Q: The target is a cyclase: MSLETNKELIRRFYTEIDAGNIDALDELVDENYLDHSPAPFPGLEASGREGLKQEFRLFWEATPGTHRIEDQVAEGDKVVTRLLCSGTHTGDLPGIPATGNRMEMTATVIHRIENGRIAEKWSDKDVLAMLQQLGVIPAATR

The starting nanobody, numbered sequentially along its chain, is: QVQLQESGGGLVQAGGSLRLSCAASGNISDLFLIGWYRQAPGKEREFVAAILRSGELLYADSVKGRFTISRDNAKNTVYLQMNSLKPEDTAVYYCASAFPEYWGQGTQVTVSS

Predicted structure:
């Protein structure tokens, strides 16, 4: 698989989930998908591709929004994507009732591609900034 | 319903260490977040550190590398290990949770120069 084909797979992945097309993950993601950095919310216990679908179903309903790709680099079987994630907290997250707040969060995600499908993920996300925007943790003052 | 009780505060010289404990009367595994806030005289209360139910650790930039938060679910206790203390760390330290929100009564930490 070419490096550009791998980048296109990841671009399509974000396009499909931003459109709410969670069943497209059956084509894009390996059944035994492994996320080394799962979302920090309780109650997300399913594993593999089905676990990923459960997670995105939750966020689609609770924080509808988009993943804007700011940059991509590919080498070997990995794609690194720098994201600006945005959304509005209109539904309940586990342990956090809807606030109506707008959210923006940066993330850097590494995906490993195998057999034309996403097989593994590592991510660094600004969870503190997210919780501050949700009002769970007060923002730092100057 | 959970009650939070801090202990371990006191007077320490700059460069020293203290360990704060927060004992909970209920199951801390049911809380979305539990952690520490502090308030110095004349200042607003500020976030220090927290541990999420998932186990993820969060720190304010001012304490990263010096403070370590941990928990012992069997003892329903959260700890804050404070190393390399500075006079600006002087504050009342509060144990607090979110979802549900509970607050302890606070423990004084005083760091002398």
């Amino acid at each position: 698989m070419s490096l550009e084909t791998n980048k296109e797979l990841i671009r399509r992945f974000y396009t499909e989930i931003d459109a709410g097309n969670i069943d497209a993950l059956d084509e894009l993601v390996d059944e035994n998908y492994l996320d080394h950095s799962p979302a920090p919310f309780p109650g997300l216990e399913a594993s593999g591709r089905e676990g990923l679908k459960q997670e995105f179903r939750l966020f689609w309903e609770a924080t509808p929004g988009t993943h804007r790709i700011e940059d991509q680099v590919a080498e070997g079987d990995k794609v690194v994507t720098r994201l600006l994630c945005s959304g509005t907290h209109t539904g309940d997250l586990p342990g956090i009732p809807a606030t109506g707040n707008r959210m923006e969060m940066t993330a850097t995600v590494i995906h490993r591609i195998e057999n034309g499908r996403i097989a593994e993920k590592w991510s660094d996300k600004d969870v503190l900034a997210m919780l501050q925007q949700l009002g769970v943790i007060p923002a730092a003052t100057r | 319903q959970v009650q939070l009780q801090e202990s371990g505060g006191g007077l320490v010289q700059a460069g020293g260490s203290l360990r704060l404990s927060c004992a909970a009367s209920g199951n801390i595994s049911d809380l979305f977040l539990i952690g520490w806030y502090r308030q110095a005289p004349g200042k607003e209360r500020e976030f220090v550190a927290a541990i999420l139910r998932s186990g993820e650790l969060l720190y304010a930039d001012s304490v990263k590398g010096r403070f370590t938060i941990s928990r012992d679910n069997a003892k329903n206790t959260v700890y804050l290990q404070m190393n390399s203390l500075k006079p600006e760390d002087t504050a009342v330290y509060y144990c607090a949770s979110a979802f549900p929100e509970y607050w302890g009564q606070g423990t004084q930490v005083t760091v002398s120069s």

A: Every structure and outcome here comes from computational prediction, and none from a measurement.

Q: The first step is Y59F, in the binder's CDR2. What does removing the hydroxyl do?

A: It is predicted to be harmless. Either ring only grazes target L128, so the hydroxyl seems to contribute little. The starting design remains the parent, the best design so far.

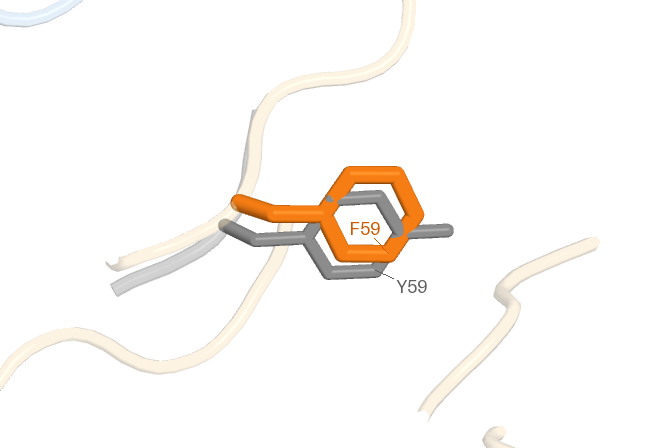
Y59F, with no target residue near enough to draw; close-ups show old side chains in gray, new ones in orange and target residues in blue. These views use one predicted model apiece and draw its polar contacts as dashes; only those that persist from model to model count as bonds in the text.

Q: What about adding a hydroxyl in CDR1, with F32Y?

A: Predicted binding is reduced. Binder F32 nestles among target F41, P42, I96, L131 and V136, all nonpolar. The variant cannot be placed reliably, so its contacts are unknown, but burying a hydroxyl there without a hydrogen-bond partner would probably be costly.

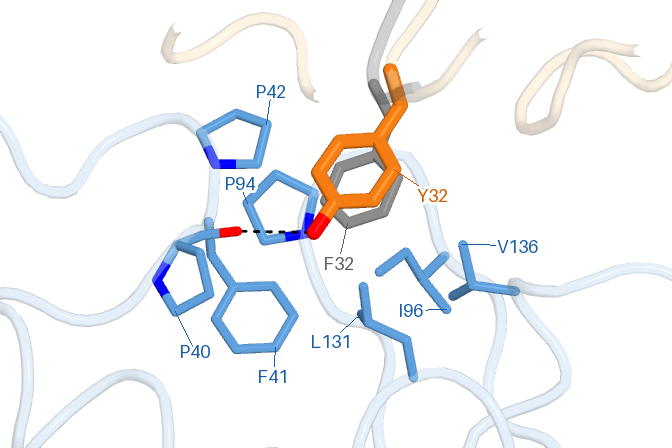
F32Y with target F41, P42, I96, L131 and V136.

Q: And L33E, next door?

A: This is a predicted loss. Binder L33 rests against target I137, and the glutamate variant has no dependable modelled arrangement. A charged group is likely a poor substitute for leucine beside that hydrocarbon side chain.

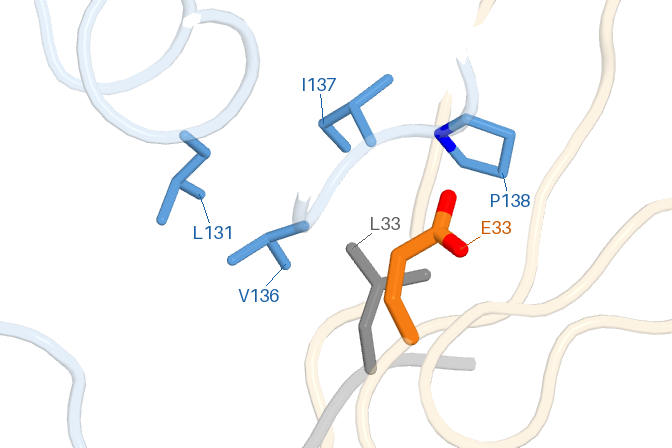
L33E with target V136, I137 and P138.

Q: How does L52Y fare in CDR2?

A: Predicted affinity falls. Binder L52 touches both P40 in a target loop and L131 in a target helix. Tyrosine may be too long or too polar for that space, though the variant's position is too uncertain to tell.

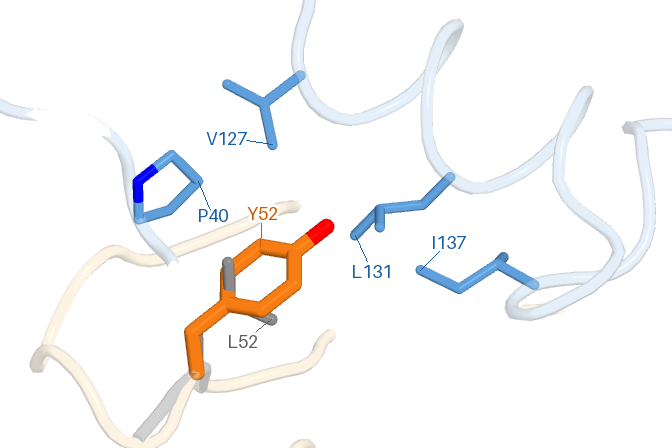
L52Y, laid onto the earlier design's pose, with target P40, V127, L131 and I137.

Q: E56R reverses a charge in the same loop. What follows?

A: It is predicted to be harmful. Binder E56 lies against target V127, which offers neither charge a partner. No trustworthy complex emerges with arginine, so the contacts do not explain why it fares worse than glutamate.

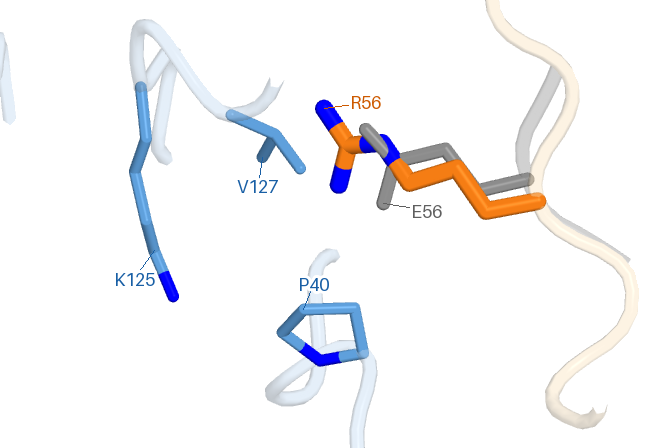
E56R with target P40, K125 and V127.

Q: What does the larger ring of F32W do?

A: Predicted binding is unchanged. Tryptophan keeps the phenylalanine's contacts with target F41, I96, L131 and V136, losing only P42. The site appears to accept a bigger, mostly nonpolar ring without rewarding it, and the parent keeps F32.

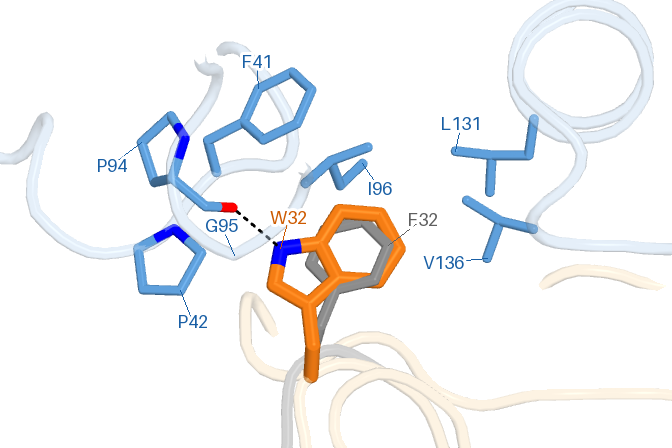
F32W with target F41, P42, I96, L131 and V136.

Q: What happens with E56F?

A: Predicted affinity rises, and this becomes the parent. Where glutamate meets only target V127, phenylalanine also reaches P38 and P40. Aromatic faces sit well against proline rings, which plausibly explains the gain. Binder S54 also acquires a hydrogen bond to the backbone of target A39, while binder F99 loses touch with target G95.

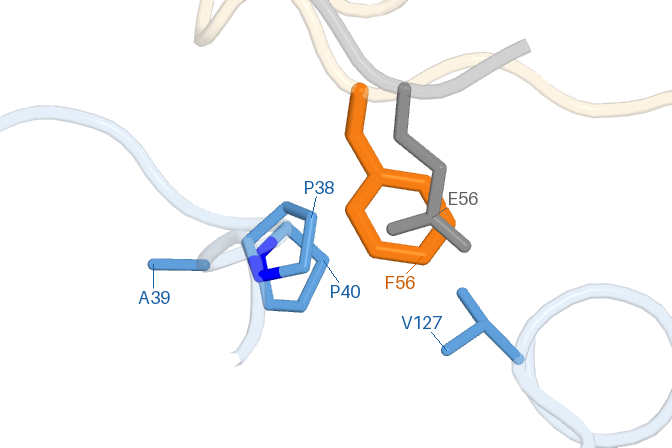
E56F with target P38, A39, P40 and V127.

Q: On that parent, what does L33S do?

A: It brings a large predicted loss. Serine gives up the leucine's contact with target I137 and hydrogen-bonds to the backbone of target V136. Binder Y37 gains a bond to the target's P138 backbone, and binder A98 meets target V136 and P138.

However, binder F32 leaves target L131, F56 leaves target P38, and S54 loses its bond to target A39. The new hydrogen bonds apparently cannot make up for these losses. As with glutamate, a polar replacement seems ill suited to position 33.

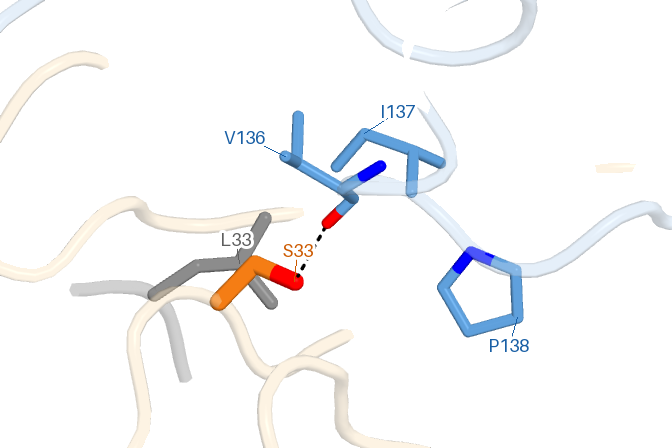
L33S with target V136, I137 and P138.

Q: Next is F56W. How does tryptophan compare?

A: Predicted affinity decreases. It retains target P40 and V127 but misses P38. Binder S54 again loses its bond to target A39, and binder L58 parts from target L128. The bulkier ring may disturb how CDR2 settles.

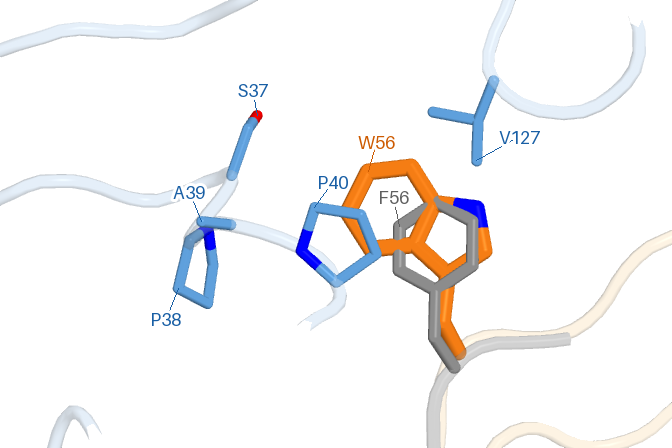
F56W with target P38, A39, P40 and V127.

Q: And a flexible side chain in CDR1, with F32M?

A: Predicted binding is sharply reduced. In this parent, F32 contacts target F41, G95, I96, L131 and V136, whereas the methionine variant finds no reliable placement. Since tryptophan is tolerated, the site probably needs a broad, rigid surface as well as hydrophobicity.

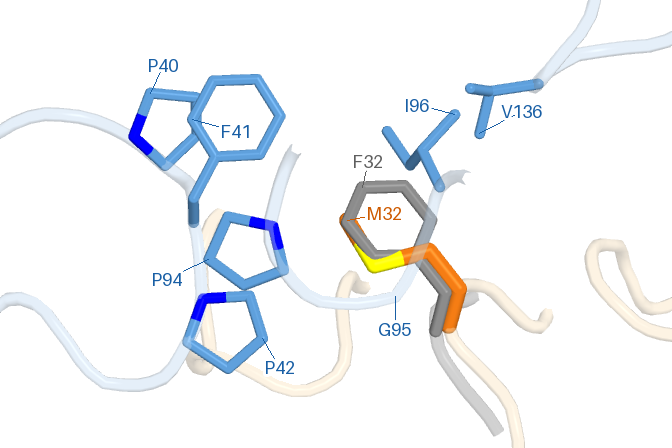
F32M with target F41, G95, I96 and V136.

Q: What comes of Y59W?

A: The edit is predicted to be harmless. Like tyrosine, tryptophan merely brushes target L128, suggesting that this position is too peripheral for the choice of ring to matter. Y59 stays.

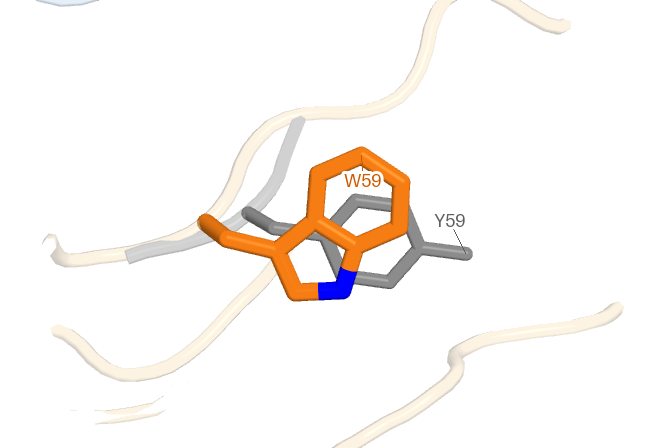
Y59W, with no target residue close enough to be drawn.

Q: Moving to CDR3, what about F99L?

A: This is a large predicted gain, and it becomes the parent. Binder F99 touches target I96, P97 and V136, while leucine keeps just I96 and V136. The contacts alone do not explain the improvement, although a smaller, branched side chain may fit more comfortably between those aliphatic residues.

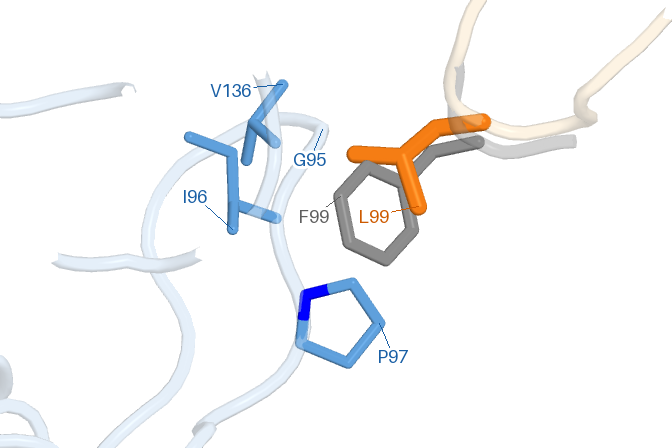
F99L with target G95, I96, P97 and V136.

Q: What does F56Y do to the new parent?

A: Predicted affinity holds steady. Tyrosine preserves the contacts with target P38, P40 and V127 and adds A39. The shared six-membered ring seems to do the work, with room here for a hydroxyl. F56 is retained.

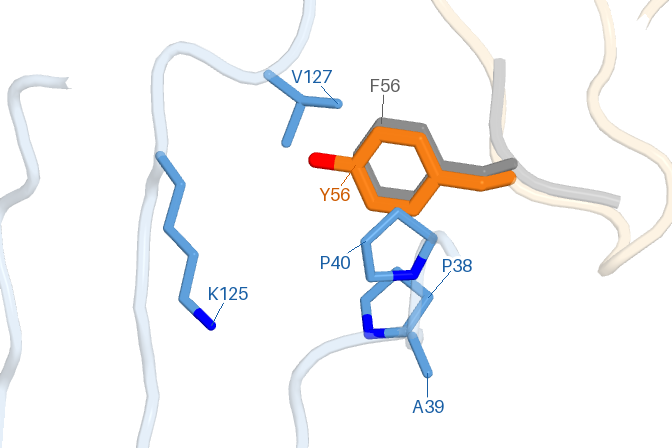
F56Y with target P38, A39, P40 and V127.

Q: And F56M?

A: Predicted affinity falls steeply. Methionine still reaches target P40 and V127 but loses P38, and binder L58 comes away from target L128. A thin, flexible chain probably cannot cover the prolines as a flat ring does.

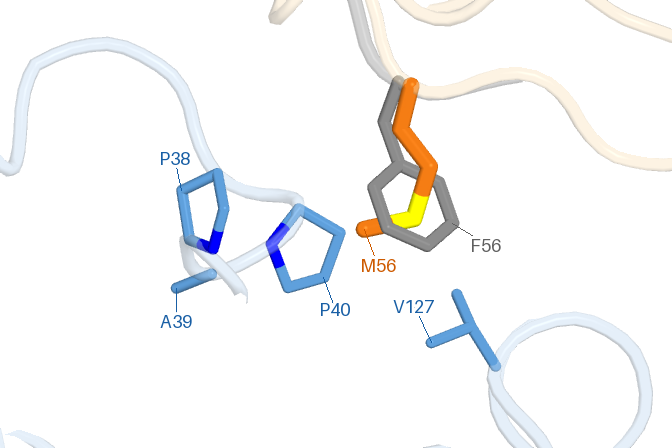
F56M with target P38, A39, P40 and V127.

Q: How does F32P fare?

A: It is predicted to be very harmful. The parent's F32 touches target F41, P42, G95, I96, L131 and V136, and with proline the model cannot settle on a complex. Proline lacks the reach of phenylalanine and may also bend CDR1 out of shape.

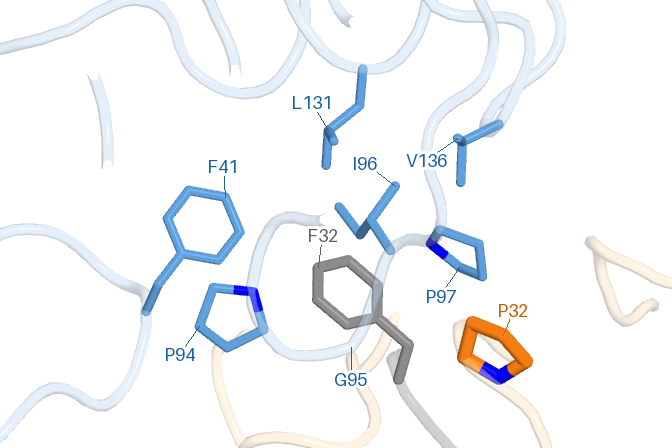
F32P with target F41, G95, I96, L131 and V136.

Q: What about leucine in CDR2, with F56L?

A: The result is a large predicted loss. Leucine holds only target V127, dropping both P38 and P40, and binder F32 loses target G95. Of the residues tried at 56, only phenylalanine and tyrosine are seen to reach P38, so shape seems to count beyond hydrophobicity.

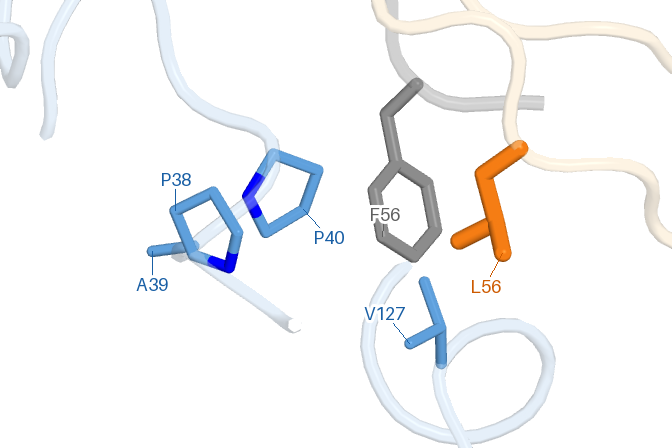
F56L with target P38, A39, P40 and V127.

Q: What if the side chain at 99 is removed, with L99G?

A: Predicted binding is greatly reduced. Leucine's contacts with target I96 and V136 vanish, and glycine makes no consistent contact of its own. Leucine's advantage over phenylalanine therefore looks like a matter of fit, with some nonpolar bulk still needed. Glycine may also loosen CDR3.

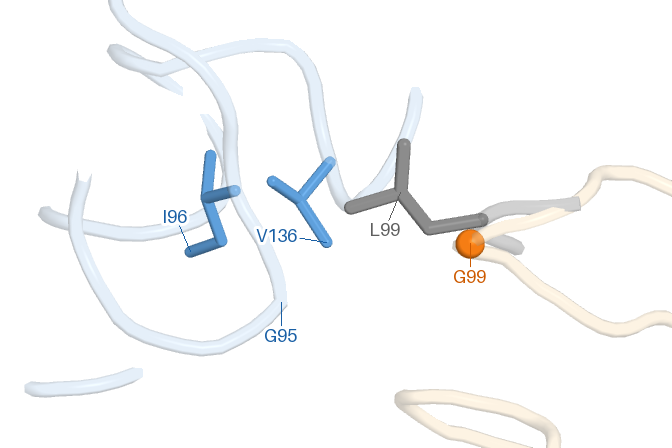
L99G with target G95, I96 and V136.

Q: And R53V, in CDR2?

A: It is predicted to be helpful and is carried forward. In the parent, arginine only skims target P42 and G95, while valine sits snugly against P42. A short nonpolar side chain likely suits that proline better than a long, charged one.

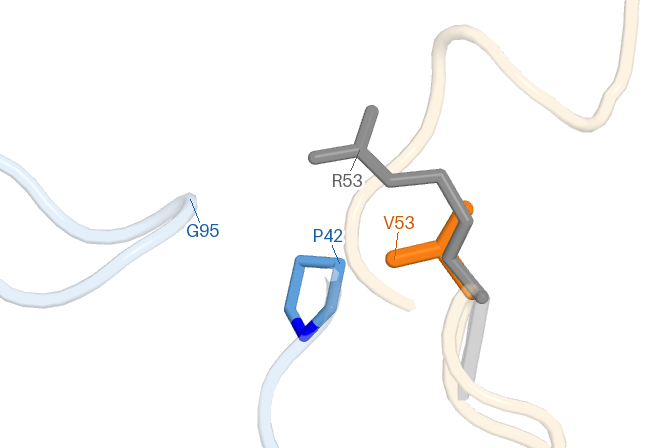
R53V with target P42 and G95.

Q: Which design is best overall?

A: The one carrying R53V/E56F/F99L, which has a confidently modelled interface and greatly improved predicted binding over the start: QVQLQESGGGLVQAGGSLRLSCAASGNISDLFLIGWYRQAPGKEREFVAAILVSGFLLYADSVKGRFTISRDNAKNTVYLQMNSLKPEDTAVYYCASALPEYWGQGTQVTVSS

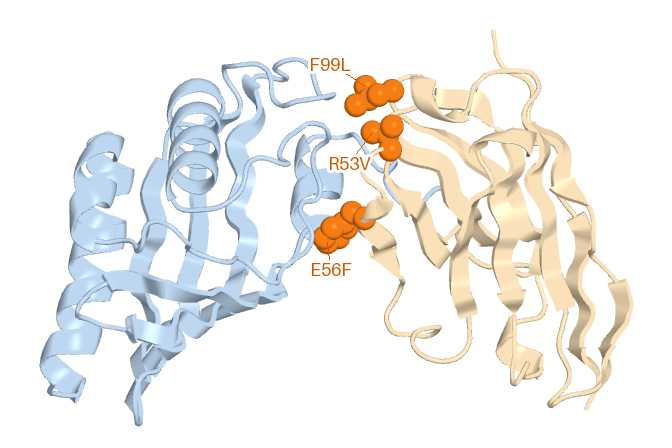
The final complex, with the target in pale blue, the binder in pale orange and side chains that differ from the start as orange spheres.

Q: What does this target want from a binder?

A: The predictions favor nonpolar side chains shaped to fit its proline-rich loops and the helix bearing V127, L128 and L131. Binder position 32, against target G95, I96, L131 and V136, prefers phenylalanine or tryptophan. Position 56, spanning target P38, P40 and V127, prefers phenylalanine or tyrosine.

Aliphatic residues are favored at binder positions 33, 52, 53 and 99: leucine at 33 against target I137, leucine at 52 against P40 and L131, valine at 53 against P42, and leucine at 99 against I96 and V136.

Binder S54 hydrogen-bonds to the backbone of target A39 and P40. Binder L58, A98 and framework residues Y37, E44 and F47 add further contacts, but these and S54 are never varied, so their preferences are unknown. Position 59 is indifferent among the aromatics.

The predictions disfavor glutamate or serine at binder position 33, tyrosine at 32 or 52, methionine or proline at 32, arginine at 53, and glycine or phenylalanine at 99. At 56, they weigh against charged residues, methionine, leucine and tryptophan.